The binder covers an exposed β-strand of a dTTP/UTP pyrophosphatase from Acetoanaerobium, along with the helices beside it. It is an 89-residue minibinder that lays its fourth strand along the target's strand and rests its first helix against a neighboring target helix.

Target sequence: MDIILASASPRRKDILDIFNKDYIIKIPCADETINSKFHPAINAMHIAYLKTKNILDNNPKATIISADTVVTVGDKIFGKPNSAKDAFDMLTQLSGKKHSVITGFCIANSEKNIIYTDYVKTDVTFRNISKKSIESYLSSNEYVDKAGAYAIQGKASVFIDKIEGDYFNIVGLPISEINKVLTELFSYNLI

Starting binder: MKRVKSFRLDNGTLEVVLDDGAITLTLVRDGRIRSLTRLLDSGEPSEDDLEEVATAMARIFARDEGVDRERLRAQLVARLREAFPEFRQ

Predicted complex (target, then binder):
Amino acid sequence: MDIILASASPRRKDILDIFNKDYIIKIPCADETINSKFHPAINAMHIAYLKTKNILDNNPKATIISADTVVTVGDKIFGKPNSAKDAFDMLTQLSGKKHSVITGFCIANSEKNIIYTDYVKTDVTFRNISKKSIESYLSSNEYVDKAGAYAIQGKASVFIDKIEGDYFNIVGLPISEINKVLTELFSYNLI
Amino acid sequence: MKRVKSFRLDNGTLEVVLDDGAITLTLVRDGRIRSLTRLLDSGEPSEDDLEEVATAMARIFARDEGVDRERLRAQLVARLREAFPEFRQ
């Protein structure tokens, strides 16, 4: 069974590479617009679905895996920052608080007649972060293209007080839940 | 033509959508949302399609504690037959 990771994310590639299985990367072209009127999980699931559909029609025998990650406080979605100022405002709002990282994922195979969409939620609590520490972090440019303006596996690791749930979900690919679905619905196991 | 039906189950609510040659089941339970779509080869659901999608959903969703796979499957089949009685055979 041919696996396609429908993602431009090097972090998702790194996670999948852990298992030393053959797969192909294809970069999807999909509308990733967040609609703030919908639940954060619905947004992440829908975007993952659109990424999968973009690749699926031309690859009917392959199993397509896609994902989309959002950061939330309550129902408020923190997308990718538009500027350093936007990133500063996001990190200020996350400081000293619990937030959720939600990754929607989609796994589909046209030959098997299956499209499965789900999400995983992980709660993350930040320490109180000084203005100076935020400014120092932003100078690294690590915040660019990251939901919530931070990357857990990088310099923002010093901001973390507590993680409740799947760490790999925060990075961008909930591989434990993905493998459960692969096993149950697609007759495939990463290990 | 899009058709939408909603049902209560023992452990959540189920929405069933038939649209564009596919049947989609969305289960909401304990604040969690999961969706499974089966693509229909003929564009219309057969009894086999209803049974297969119910089986797949029961395998995935019965992983929750307190959920019996066979009971969930039976509930799903019953609700799918109720939603699409014209495809019963």

All structures and binding effects here are computed and would need experiments to confirm them. Each candidate makes substitutions in the current lead, initially the starting binder, and is compared with it.

## Candidate 1

Strand residue Thr37 forms a backbone hydrogen bond with target Ile115, while helix residue Arg63 lies against the like-charged target Lys180. What does T37V + R63Y do?

Result: The pair is predicted to destabilize the complex greatly, and the binder cannot be placed reliably. Neither substitution can be singled out.

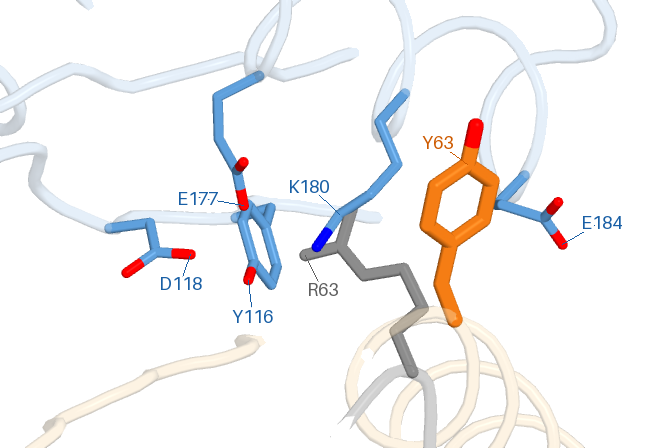
R63Y near target Lys180 and Glu184, with the old side chain gray, the new one orange and target residues blue. Each close-up shows one of several predicted models, with close polar atoms joined by dashes; some don't hold up in repeat predictions, and the text doesn't count them.

## Candidate 2

Strand residue Ser35 pairs with target Thr117 through its backbone. How does S35Q fare?

Result: Predicted binding is stronger, and this becomes the current lead. Gln35 keeps the pairing, binder Arg34 gains a hydrogen bond to target Tyr116, and binder Ile60 loses contact with target Glu184. Glutamine suits strands better than serine, which may steady this edge.

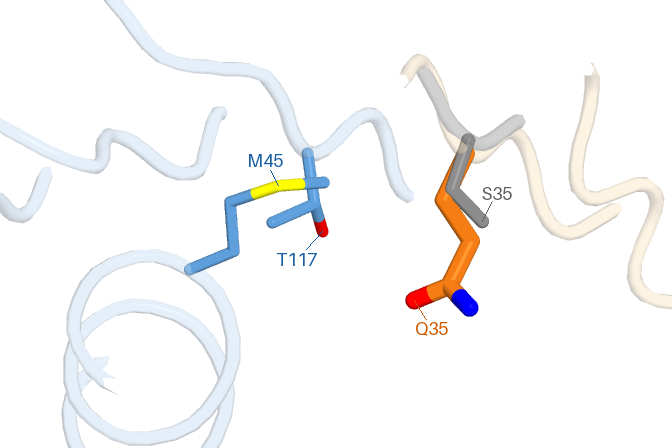
S35Q with target Met45 and Thr117.

## Candidate 3

On the helix, Arg59 forms a salt bridge and a hydrogen bond with target Glu184, and Ile60 sits against target Tyr116, Val181 and Leu185. What follows from R59D + I60V?

Result: The change is computed to be highly unfavorable. Asp59 only grazes target Glu184, and Val60 no longer reaches target Val181. Both the reversed charge and the thinner hydrophobic packing probably contribute.

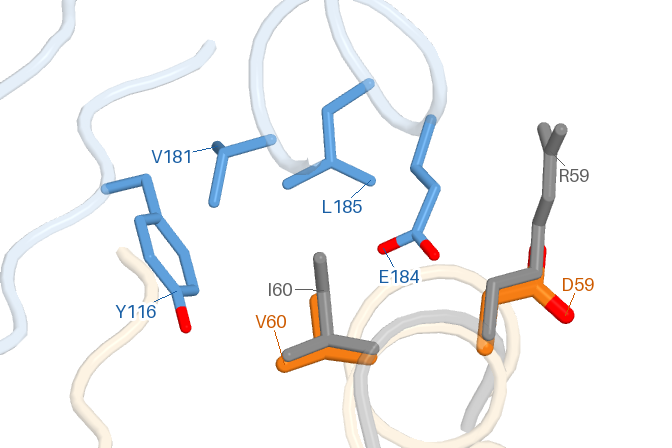
R59D + I60V with target Tyr116, Val181, Glu184 and Leu185.

## Candidate 4

Arg32 forms salt bridges with target Asp118 and Glu177 and contacts target Tyr119. Further along the strand, Leu36 rests on target Tyr116. How does the complex respond to R32Y + L36E?

Result: Predicted binding is much weaker, with no dependable binding arrangement. Likely costs are the lost positive charge and an acid in a hydrophobic site.

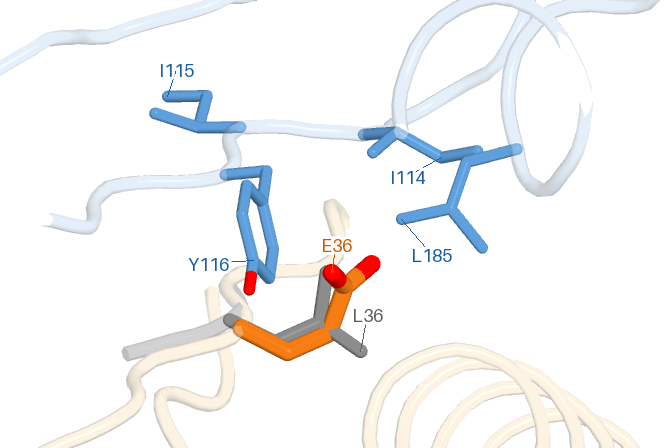
L36E overlaid on the earlier design's pose, near target Ile114, Tyr116 and Leu185.

## Candidate 5

Arg32 faces the target's acidic pair, and loop residue Asp41 hydrogen-bonds to target Asn113. What happens with R32N + D41Q?

Result: These substitutions are predicted to destabilize the complex severely, leaving the binder's position uncertain. Asparagine, like tyrosine, cannot form arginine's salt bridges, though position 41 may also matter.

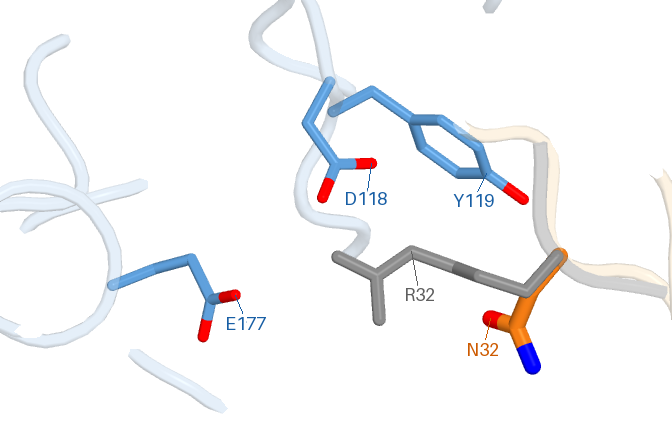
R32N with target Asp118, Tyr119 and Glu177.

## Candidate 6

Strand residue Arg38 only brushes target Asn113, and helix residue Met57 has no lasting contact with the target. What is the effect of R38Y + M57F?

Result: The pair is computed to be favorable and gives the new lead. Tyr38 lies against target Asn113, while Phe57 stays out of the interface. On the binder, Phe61 now meets target Tyr116, and Ile60 and Arg69 engage target Glu184, but Gly31 and Arg34 lose polar contacts. The tyrosine ring may add contact area while phenylalanine adjusts the helix, although their shares cannot be separated.

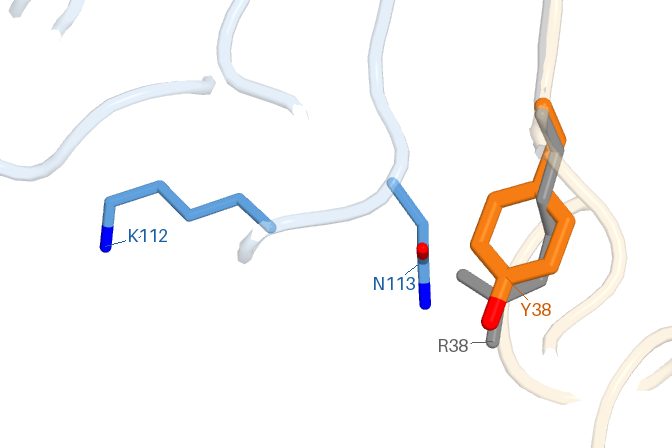
R38Y with target Lys112 and Asn113.

## Candidate 7

Leu36 contacts target Tyr116, whereas helix residue Leu50 makes no steady contact with the target. Where does L36I + L50N lead?

Result: Predicted binding is far weaker. Ile36 touches both Ile114 and Tyr116 of the target, and Asn50 remains uninvolved, so the contacts do not explain the loss. Asparagine may disturb the binder's own helix.

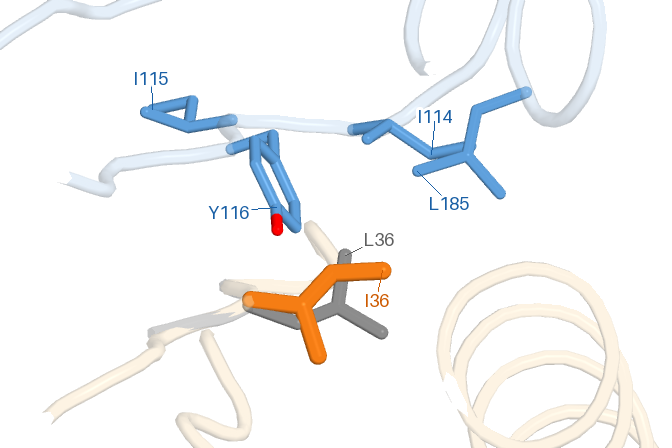
L36I with target Ile114, Ile115, Tyr116 and Leu185.

## Candidate 8

Leu36 on the strand and Phe61 on the helix both touch target Tyr116. How does L36K + F61Y compare?

Result: It is computed to be very unfavorable, and no trustworthy pose emerges. Adding a charge and a hydroxyl around this ring may bury polar groups without partners.

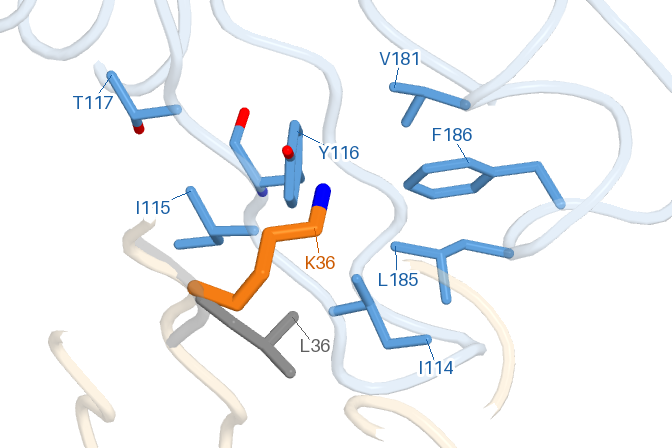
L36K overlaid on the earlier design's pose, near target Tyr116, Val181, Leu185 and Phe186.

## Candidate 9

Leu36 leans on target Tyr116, and Arg59 now lies alongside target Glu184. What comes of L36A + R59Y?

Result: A large destabilization is predicted, without a well-defined complex. Alanine probably leaves a gap, and tyrosine removes a positive charge beside the target's acid.

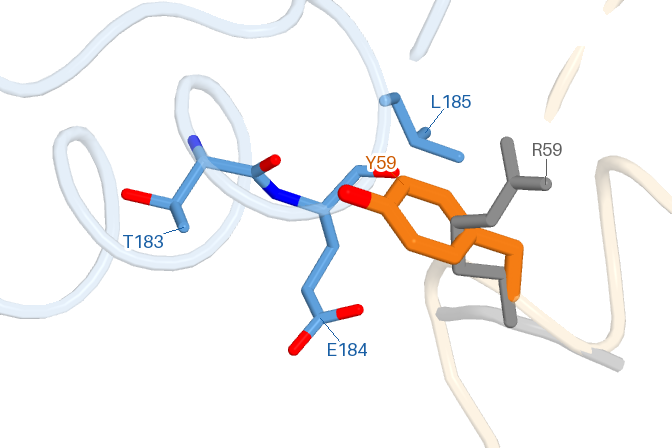
R59Y overlaid on the earlier design's pose, near target Thr183, Glu184 and Leu185.

## Candidate 10

Leu36 and Ile60 share target Tyr116, and Ile60 also reaches target Val181, Glu184 and Leu185. What does L36R + I60V bring?

Result: Predicted binding is much weaker, and the binder's placement is unclear. A charged side chain and a shortened one plausibly spoil the same hydrophobic cluster.

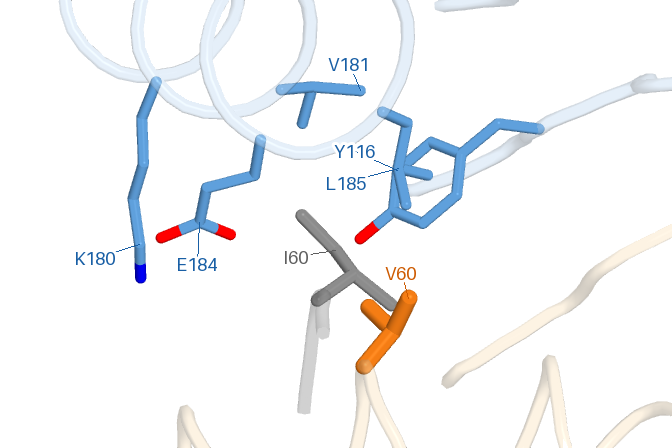
I60V with target Tyr116, Val181, Glu184 and Leu185.

## Candidate 11

Leu39 meets target Asn113 through backbone pairing and packing. Helix residue Asp64 forms a salt bridge with target Lys180 but lies near the like-charged target Glu177. How does L39N + D64N turn out?

Result: The pair is computed to be unfavorable. Asn39 keeps its contacts, Asn64 loses steady contact with the target, and binder Glu65 comes close to target Glu184. The missing salt bridge and new repulsion may outweigh the repulsion removed.

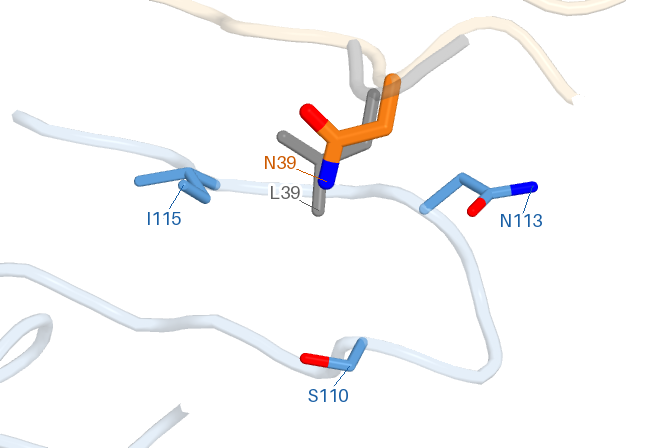
L39N with target Ser110, Asn113 and Ile115.

## Candidate 12

Asp64 sits by the opposite charges of target Lys180 and Glu177. What does D64L do alone?

Result: It is predicted to destabilize the complex. Leu64 makes only glancing contact with target Lys180, although binder Arg34 regains its salt bridge to target Asp118. In this setting, leucine seems to give up aspartate's salt bridge without packing well enough to compensate.

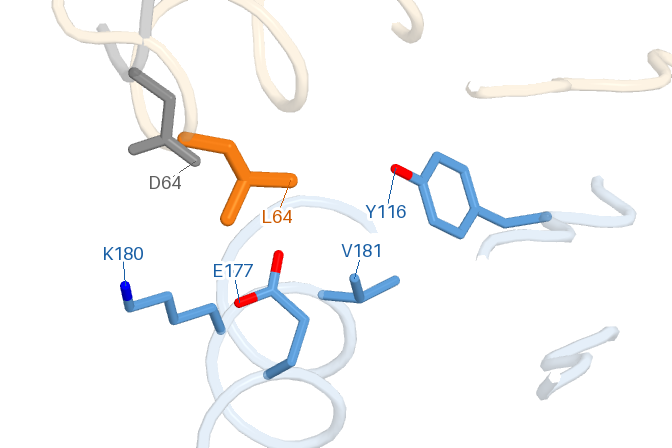
D64L with target Tyr116, Glu177, Lys180 and Val181.

## Candidate 13

Thr37 pairs with the backbone of target Ile115, and Tyr38 covers target Asn113. What is the outcome of T37L + Y38L?

Result: Predicted binding is far weaker, with no reliable pose. Both replacements tried for Thr37 lack its hydroxyl, which may matter, but the loss of the tyrosine ring could also be responsible.

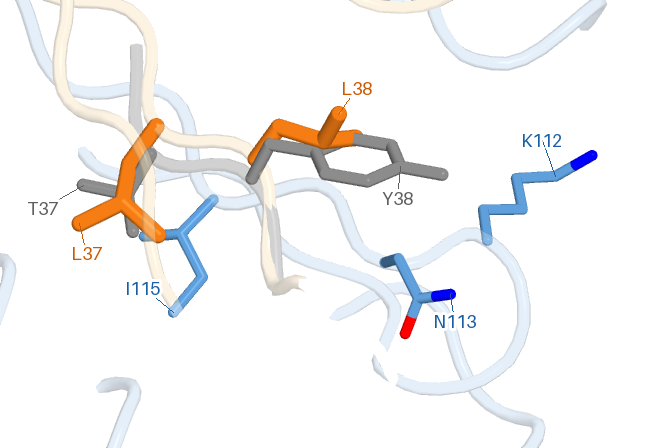
T37L + Y38L with target Lys112, Asn113 and Ile115.

## Candidate 14

Phe61 touches target Tyr116, and Asp64, a helical turn away, forms its salt bridge with target Lys180. How does F61L + D64L fare?

Result: The pair is predicted to stabilize the complex greatly and becomes the current lead. Leu61 has no steady target contact, while Leu64 now settles against target Lys180. Binder Arg34 forms salt bridges with target Asp118 and Glu177, and binder Gly31 regains its hydrogen bond to target Tyr119, though binder Asp41 loses its bond to target Asn113.

Since D64L alone is computed to be unfavorable, adding F61L makes the difference, although F61L is never tried by itself. The smaller side chain may let the helix reseat so that Leu64 fits along the lysine's hydrocarbon stem.

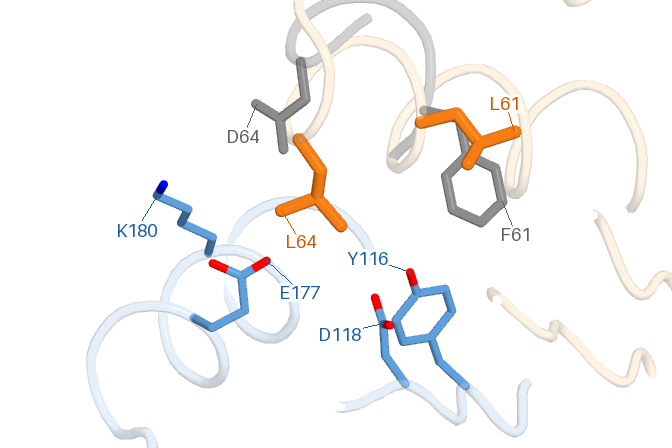
F61L + D64L with target Tyr116, Asp118, Glu177 and Lys180.

## Candidate 15

Strand residue Arg34 lies against target Asp118 and pairs its charge with both that residue and target Glu177. What does R34T do?

Result: The substitution is computed to be highly unfavorable. Thr34 touches target Tyr116 but forms no salt bridges, and binder Leu64 loses contact with target Lys180. This acidic patch appears to need a long, positive side chain.

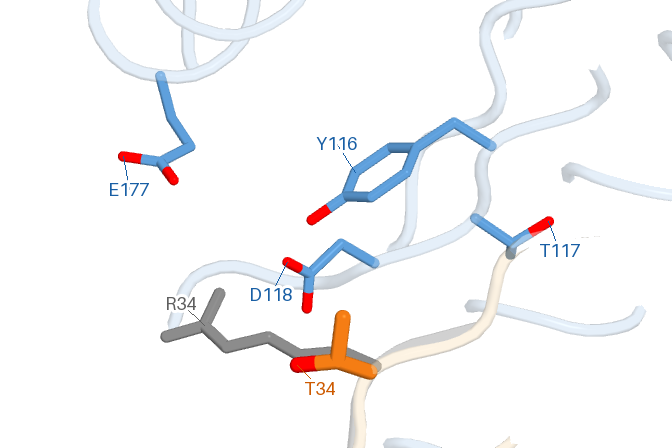
R34T with target Tyr116, Thr117, Asp118 and Glu177.

## What the predictions favor

The best design is candidate 14, which carries S35Q + R38Y + M57F + F61L + D64L. Its modelled interface is confident, and its predicted binding is much stronger than the starting binder's.

Final binder: MKRVKSFRLDNGTLEVVLDDGAITLTLVRDGRIRQLTYLLDSGEPSEDDLEEVATAFARILARLEGVDRERLRAQLVARLREAFPEFRQ

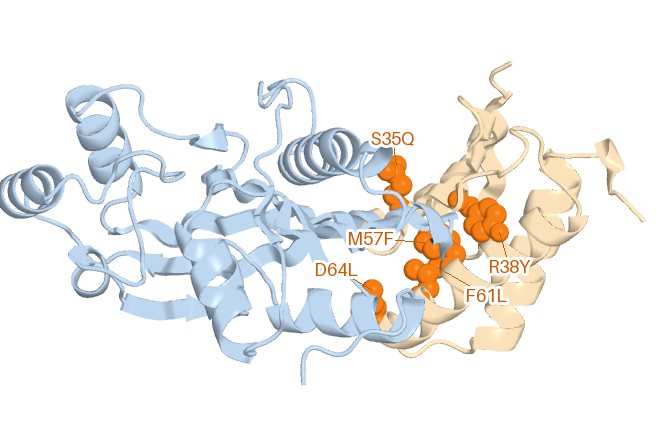
The final complex, with the target pale blue, the binder pale orange and side chains that differ from the start as orange spheres.

The predictions favor a binder strand whose backbone pairs at positions 35, 37 and 39 with target Thr117, Ile115 and Asn113. Glutamine is preferred to serine at 35, and the best design has threonine at 37 and tyrosine at 38. Arginines at binder positions 32 and 34 suit the acidic patch of target Asp118 and Glu177, with the clearest evidence at 34. Binder Arg59 and Arg63 complement target Glu184.

Hydrophobic side chains complete the interface: binder Ile33 against target Ile42 and Met45, and binder Leu36 and Ile60 around target Tyr116 and its nonpolar neighbors. Leucine at binder position 64 is favored against target Lys180 when position 61 is also leucine, but not when it is phenylalanine.

The predictions argue against removing positive charge opposite the target's acids, and against charged or smaller side chains at binder positions 36 and 60. Most of these cautions come from paired substitutions, so they apply more firmly to regions than to single residues.